Engineer: The target is a GT family acetyltransferase from Clostridia, possibly just one domain of it, with this sequence: MEYIIRPIRPQDAEGIAALRRMPGVMENTLGLPSCRVADSRAFIEGLGPNDHNFVAAAEDETVIGAAGLCVCSNPRMRHVGSVGIFVHTDWQGRGVGTALMETLLDLADNWLMLLRVELEVYADNERAIALYEKMGFQREGLRRMATVRRGRYIDEYSMARLRPGAWETEACR

The starting minibinder has 68 residues: SRELLARLKARARELIERHLDDPDEVIMGFLRIVPSGEHYRVAVAVVDIPTGKPSLYYAYIDREEAER

Folding the sequences together gives this model.
């Protein structure tokens, strides 16, 4: 099964809204069943120069995943970015999340030269945590009762990744 | 192999052309091809003709089928 990853476009608003409303996506994100296409369009149209957003699309142009890297705008934090990823329920466990994260980390490491990339993940999302740890993220803290899901308060982990080799010497040539 | 590289570029072009913002976007060139799990990841430079703005598209092509 083949797909592409490309920059987000305003025309993706319908696909993004549908993705965010999927039960397997909503339960691990901040998505709501009331999410509207207009909300997604406004989000896409409001992206600025610090926002780097991509979609994964199948051969039939169905949006099967979305990812974003936002560089912190504070002048003392321009080495820091935050990331978020969600993948279509029917495509989960097939490497799309890995591919999206690879795209964001390549951008962060090699084009923006960020030192630190961070994310938040529900503490019971074992699959996502395993993926992030495999990709070099480490847990930095537990945010107790940080969100809600199905009438329960859910803890979140804060996780971050430092760019590989950033601390090794041998810089000046 | 040169034949594998040519097949990957051809398939990546085919996939990406379905997703281009026609007629405004065109493929400029192929930048990198690397293995990625069960796929080859093909990075392709795309340009928006009206603005001249470049961007990157990535095609994920089945390794097993491409290597056949």
């Amino acid at each position: 099964m083949e797909y592409i990853i490309r920059p987000i476009r305003p025309q993706d608003a319908e696909g993004i809204a549908a993705l965010r409303r999927m039960p397997g996506v909503m339960e691990n994100t901040l998505g709501l069943p009331s999410c509207r296409v207009a909300d997604s369009r406004a989000f896409i149209e409001g992206l600025g120069p610090n926002d780097h957003n991509f979609v994964a699309a199948a051969e039939d142009e169905t949006v099967i995943g979305a990812a974003g890297l936002c560089v912190c705008s504070n002048p003392r934090m321009r080495h820091v970015g935050s990331v978020g990823i969600f993948v279509h329920t029917d495509w989960q466990g097939r490497g799309v999340g890995t591919a999206l994260m690879e795209t964001l980390l390549d951008l962060a490491d090699n084009w923006l030269m960020l030192l630190r990339v961070e994310l938040e993940v529900y503490a019971d999302n074992e699959r996502a945590i395993a993926l992030y740890e495999k990709m070099g993220f480490q847990r930095e803290g537990l945010r107790r009762m940080a969100t809600v899901r199905r009438g329960r308060y859910i803890d979140e982990y804060s996780m971050a990744r430092l760019r590989p080799g950033a601390w090794e010497t041998e810089a000046c040539r | 192999s040169r034949e594998l590289l040519a097949r990957l570029k051809a398939r990546a072009r085919e996939l990406i052309e379905r997703h281009l913002d026609d007629p405004d976007e065109v493929i400029m060139g192929f930048l990198r091809i690397v293995p990625s799990g069960e796929h080859y990841r093909v990075a392709v430079a795309v340009v928006d003709i009206p603005t001249g703005k470049p961007s990157l598209y990535y095609a994920y092509i089945d390794r097993e089928e491409a290597e056949r």

Where does it sit?

Analyst: Along the target's N-terminal strand, reaching a neighbouring strand, nearby loops and a helix. Every structure and outcome here is a model's prediction, not an experimental finding.

Engineer: Each trial is compared with the best design so far. Does the first, A59D, gain or lose affinity?

Analyst: It loses a great deal of predicted affinity and is dropped. Binder Ala59, in strand 3, only grazes target Tyr3 and Ile4, yet with aspartate the binder cannot be placed reliably. That spot probably has little room for a charge that needs water around it.

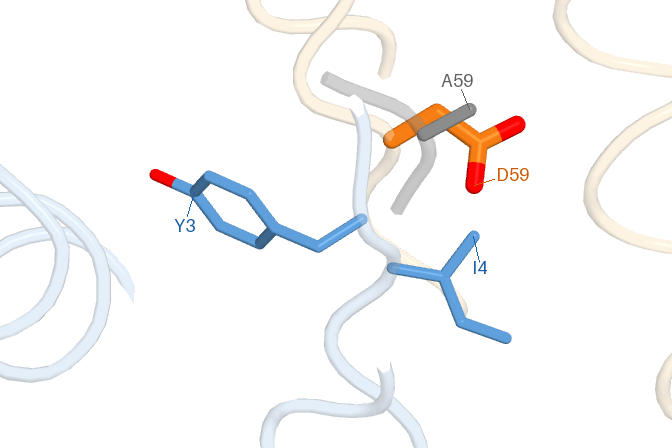
A59D, with the old side chain gray, the new one orange, and target Tyr3 and Ile4 blue. The close-ups each come from a single predicted structure, whose polar contacts are dashed; some don't hold up in repeat predictions, and the text doesn't count them.

Engineer: Up, down or flat: binding after H19Q+D24N+Y57W?

Analyst: Up, by prediction, and all three changes are kept. In binder helix 1, Gln19 gives up histidine's packing with target Ala57 but adds a hydrogen bond to target Arg6. In strand 3, binder Trp57 covers target Ile4, Arg6 and Pro7 as tyrosine did, with a larger ring. Binder loop position 24 makes no lasting contact either way, while nearby Asp21 gains a salt bridge to target Arg9. No single change can take the credit.

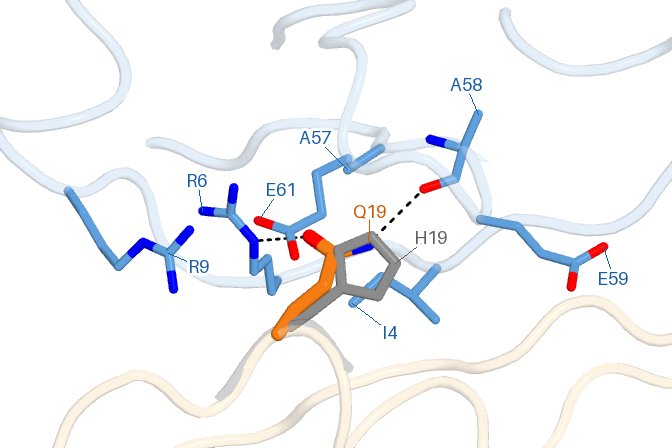
H19Q among target Ile4, Arg6, Arg9, Ala57, Ala58 and Glu61.

Engineer: Is binding lower or higher after R18Y+D21E+D62R?

Analyst: Neither; it is predicted to be essentially the same, so none is kept. Binder position 18, in helix 1, trades a salt bridge with target Glu59 for packing against Glu61. Binder Glu21 keeps a hydrogen bond to target Gln11 but loses the bridge to Arg9. In strand 3, binder Arg62 removes a negative charge near target Glu2, but also a hydrogen bond to the target's Met1 backbone. Gains and losses may cancel.

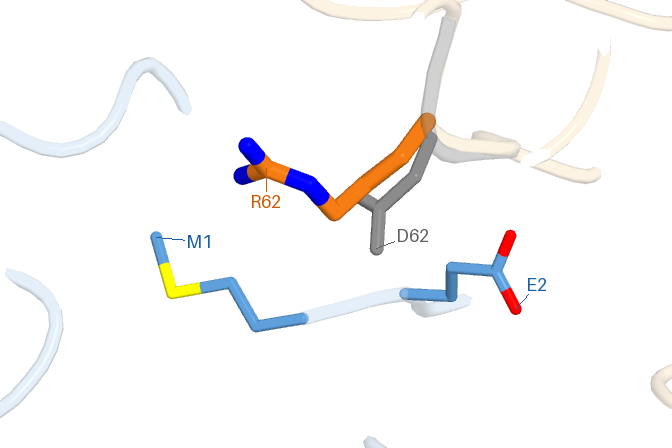
D62R beside target Met1 and Glu2.

Engineer: Is binding gained or reduced with S55Y+Y58H?

Analyst: Reduced in the model, so both strand 3 changes are discarded. Binder Tyr55 rests against target Pro7, which serine hardly reached. Binder His58 keeps the backbone hydrogen bond with target Ile5 but loses tyrosine's packing against Ile5 and Thr103. That loss plausibly outweighs the new contact.

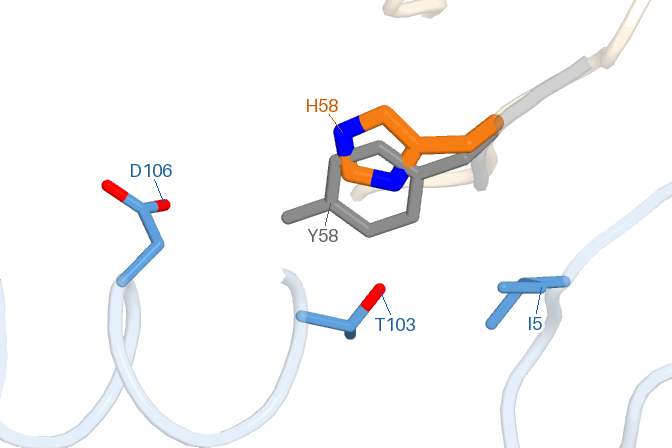
Y58H with target Ile5, Thr103 and Asp106.

Engineer: Is I61K likely to strengthen binding?

Analyst: No, it is predicted to weaken it greatly, and isoleucine stays. Binder Ile61, in strand 3, lies against target Glu2; with lysine, no dependable arrangement of the complex emerges. An opposite charge nearby is no guarantee of a salt bridge, and this position may need a nonpolar side chain to seat the strand.

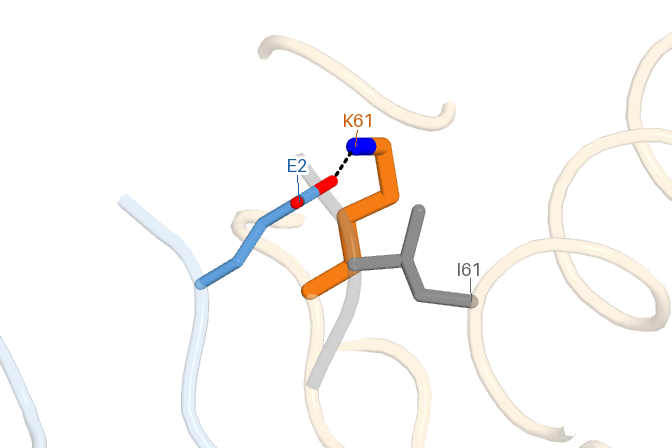
I61K beside target Glu2.

Engineer: Does I61V strengthen or weaken the complex?

Analyst: It strengthens the modelled complex and is carried forward. Binder Val61 has less contact with target Glu2 than isoleucine did, while binder Leu15 regains packing against Glu2 that disappeared in the second trial. Valine is still nonpolar and suits a strand, and being smaller, it perhaps lets helix 1 settle closer.

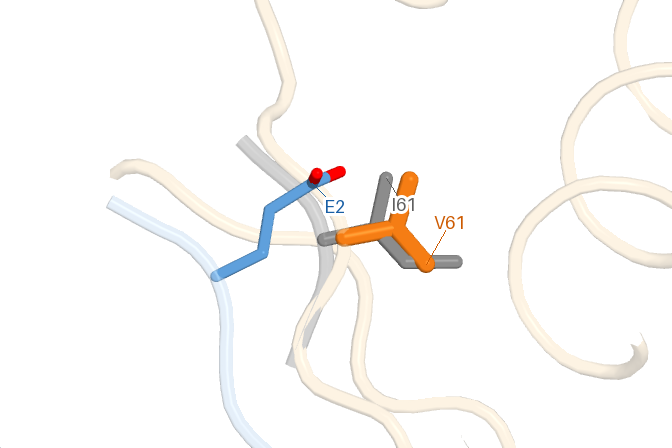
I61V beside target Glu2.

Engineer: Does R41Q+W57Y+V61E gain or lose affinity?

Analyst: Computed affinity falls sharply, and the set is rejected. Binder position 41, in strand 2, only skims the target helix before and after, and Tyr57 keeps tryptophan's partners. Binder Glu61, however, puts a negative charge beside target Glu2, and binder Asp62 loses its packing with target Met1 and its backbone hydrogen bond to Glu2. Charge at 61 is the likeliest cause, given the lysine result, though it is not isolated here.

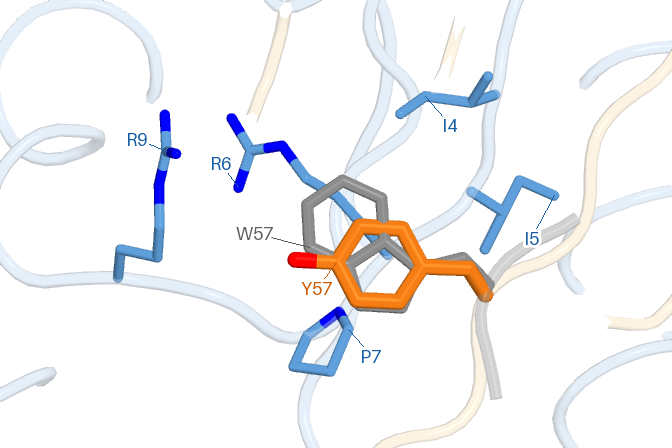
W57Y with target Ile4, Arg6 and Pro7.

Engineer: Is binding up, down or flat after Y60S?

Analyst: Far down in the prediction, so tyrosine stays. Binder Tyr60, in strand 3, nestles against target Tyr3, Ile5 and Ala99. Serine keeps its backbone pairing and contact with Tyr3, even adding a hydrogen bond, but cannot reach the other two. New polar links from binder Arg41 to the target helix apparently cannot replace the ring's packing.

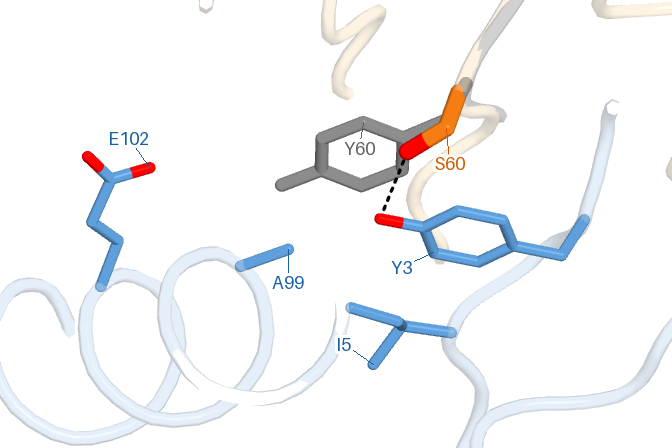
Y60S among target Tyr3, Ile5, Ala99 and Glu102.

Engineer: Does Q19E+H39E leave binding lower or higher?

Analyst: Much lower, as modelled, and neither is kept. Binder Glu19 forms salt bridges with target Arg6 and Arg9, but sits near the target's negative Glu61 and loses the hydrogen bond to its Ala58 backbone. In strand 2, binder Glu39 loses histidine's bond to the target's Met1 backbone, and binder Arg18 also lets go of target Glu59. Glutamate cannot donate a hydrogen bond to a backbone carbonyl, which may matter at both changed positions.

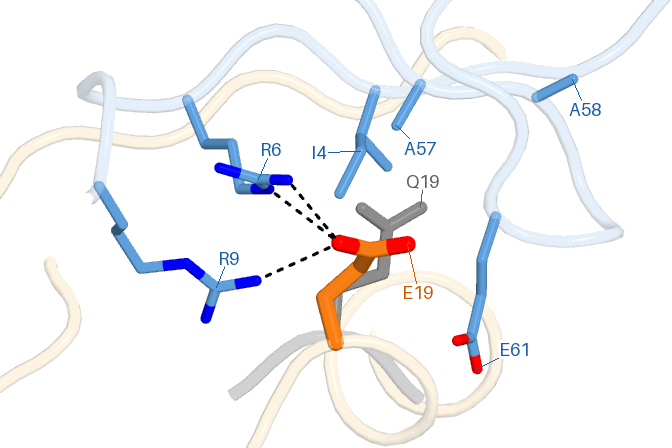
Q19E among target Ile4, Arg6, Arg9, Ala58 and Glu61.

Engineer: With R18P+D62S, is binding gained or reduced?

Analyst: Predicted binding is gained, and both join the best design so far. Binder Pro18 gives up arginine's packing and salt bridge with target Glu59 and just brushes Glu61. Binder Ser62 loses contact with target Met1 but keeps the packing and backbone hydrogen bond with Glu2, now without a like charge. Less repulsion could explain the gain, but proline's part cannot be separated out.

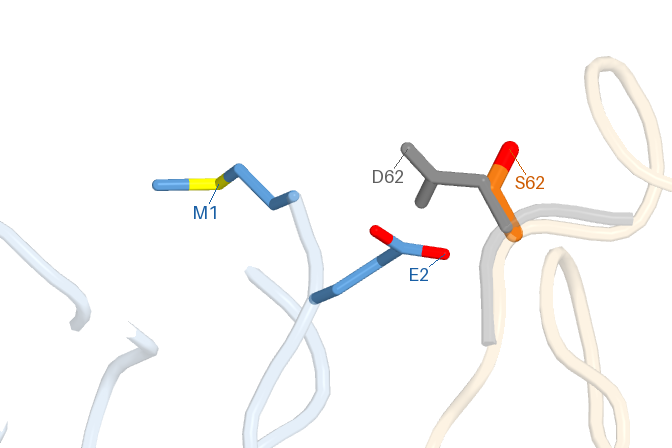
D62S beside target Met1 and Glu2.

Engineer: Is Q19K+R32N+L56W likely to strengthen binding?

Analyst: No, it is expected to weaken it, and the changes are dropped. Binder Lys19 loses glutamine's hydrogen bonds to target Arg6 and Ala58, and its packing with Glu61. In strand 1, binder Asn32 loses arginine's salt bridge to target Asp106. In strand 3, binder Trp56 meets target Trp111 as leucine did. The losses at either 19 or 32 could be responsible.

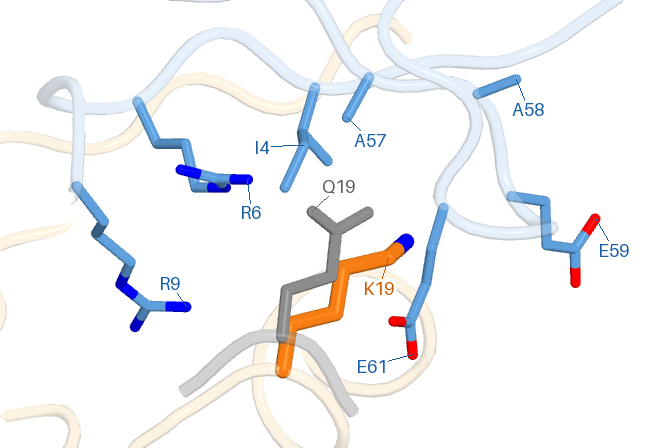
Q19K among target Ile4, Arg6, Arg9, Ala58 and Glu61.

Engineer: Does Y60R strengthen or weaken the complex?

Analyst: It greatly weakens the predicted complex and is rejected. Binder Arg60 turns tyrosine's current hydrogen bond with target Glu102 into a salt bridge and still touches Tyr3 and Ala99, but loses target Ile5. Serine lost that contact too, suggesting that a ring covering Ile5 matters more than added polar bonds.

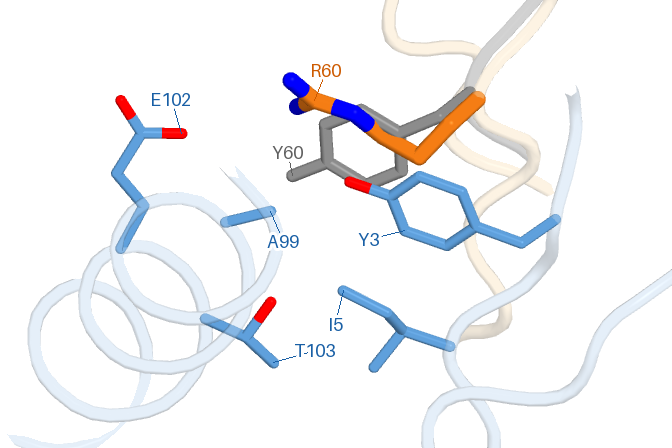
Y60R among target Tyr3, Ile5, Ala99 and Glu102.

Engineer: Does the Y58R variant gain or lose affinity?

Analyst: It loses computed affinity, so tyrosine remains. Binder Arg58 keeps the backbone pairing and adds a hydrogen bond to target Thr103 and a salt bridge to Asp106. Like histidine here, though, it no longer packs against target Ile5, which again looks like the costly loss.

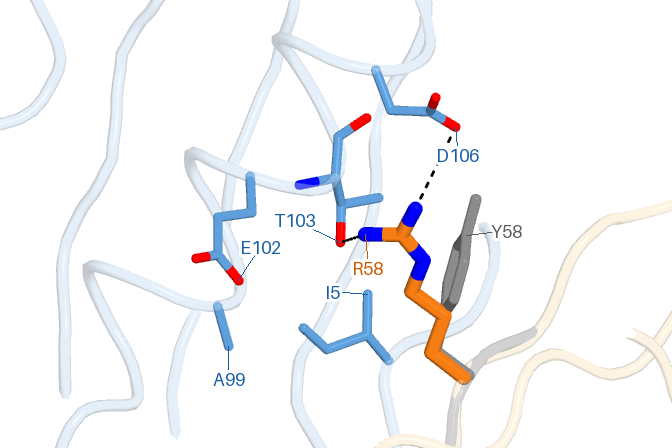
Y58R with target Ile5, Thr103 and Asp106.

Engineer: Up, down or flat after D21A+S62D?

Analyst: Modelled binding is down, and neither is kept. Binder position 21 has no stable target contact at this stage, as aspartate or alanine. Binder Asp62 recovers packing with target Met1 but returns a negative charge beside Glu2. Repulsion is plausible, though an indirect effect of alanine on the loop is also possible.

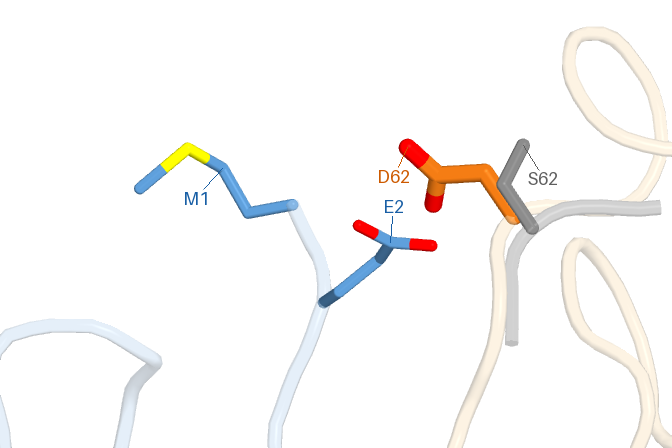
S62D beside target Met1 and Glu2.

Engineer: Is binding lower or higher after S36R+S62D?

Analyst: Neither; the prediction is about the same, so the best design so far stands. In strand 1, binder Arg36 replaces serine's hydrogen bond to target Glu102 with a salt bridge. Binder Asp62 keeps serine's contacts with target Glu2, this time without the charges coming close. Aspartate's cost may depend on its surroundings, or arginine may offset it.

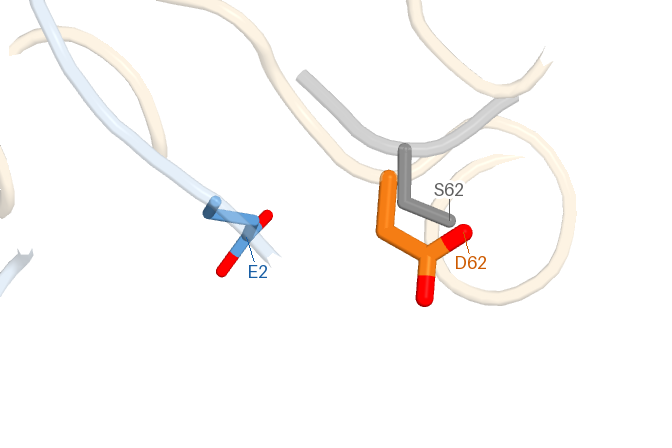
S62D beside target Glu2.

Engineer: Is binding gained or reduced with R11K?

Analyst: Reduced, by prediction, so arginine stays. Binder Arg11, in helix 1, lies against target Glu2 and forms salt bridges with both Glu2 and Glu59. Lysine holds only Glu59. The charge is the same, so arginine's longer reach and broad, forked tip probably make the difference.

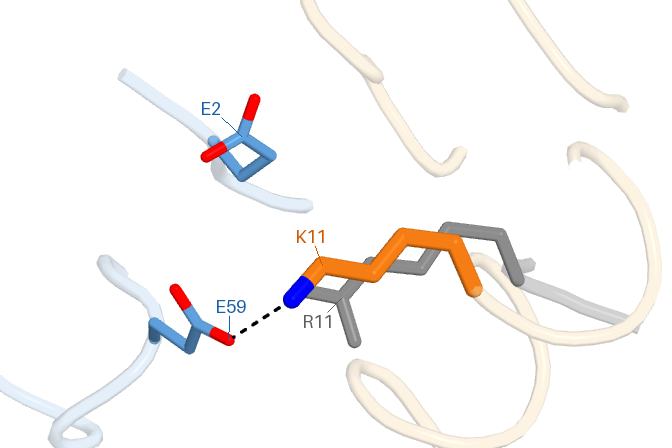
R11K with target Glu2 and Glu59.

Engineer: Is L56H likely to strengthen binding?

Analyst: No, it is predicted to be neutral, and leucine is retained. Binder His56 leans on target Trp111 just as leucine does, so this contact seems to tolerate different side chains.

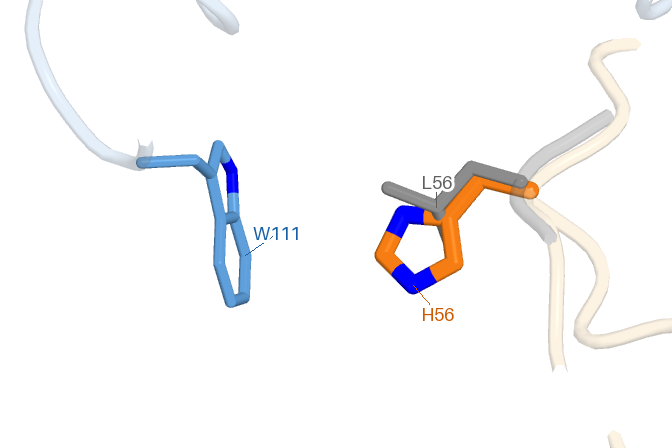
L56H beside target Trp111.

Engineer: Which design is best overall?

Analyst: The one carrying R18P+H19Q+D24N+Y57W+I61V+D62S. It is predicted to bind far better than the start, with a confidently modelled interface: SRELLARLKARARELIEPQLDDPNEVIMGFLRIVPSGEHYRVAVAVVDIPTGKPSLWYAYVSREEAER

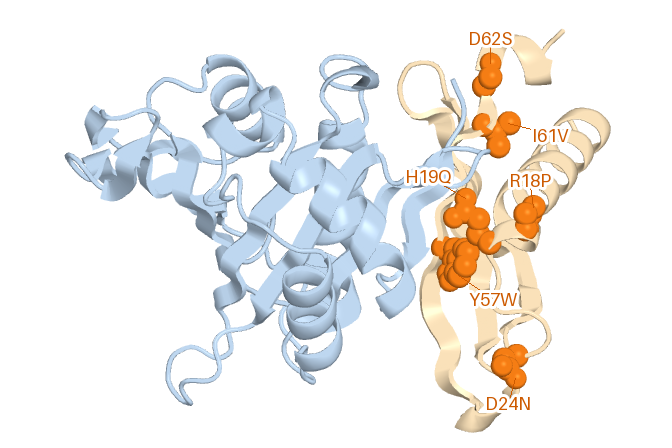
The whole final complex, with the target pale blue, the binder pale orange, and side chains that differ from the start as orange spheres.

Engineer: What does this target want from a binder?

Analyst: The predictions favor a binder strand whose backbone pairs with target Tyr3 and Ile5, with tyrosines at binder positions 58 and 60 covering Ile5. Alongside them, they favor small nonpolar residues, alanine at 59 and valine at 61. Binder Trp57 covers target Ile4, Arg6 and Pro7, and binder Gln19 supplies neutral hydrogen bonds to target Arg6 and Ala58, though those two arrived together.

Near target Glu2 and Glu59, the predictions favor arginine at binder position 11 and, less certainly, uncharged serine at 62. Binder Arg32 may be worth keeping opposite target Asp106, while position 56 accepts leucine or histidine. They argue against charge at binder positions 59 and 61, probably also at 19, and against trading the tyrosines' packing for extra hydrogen bonds or salt bridges.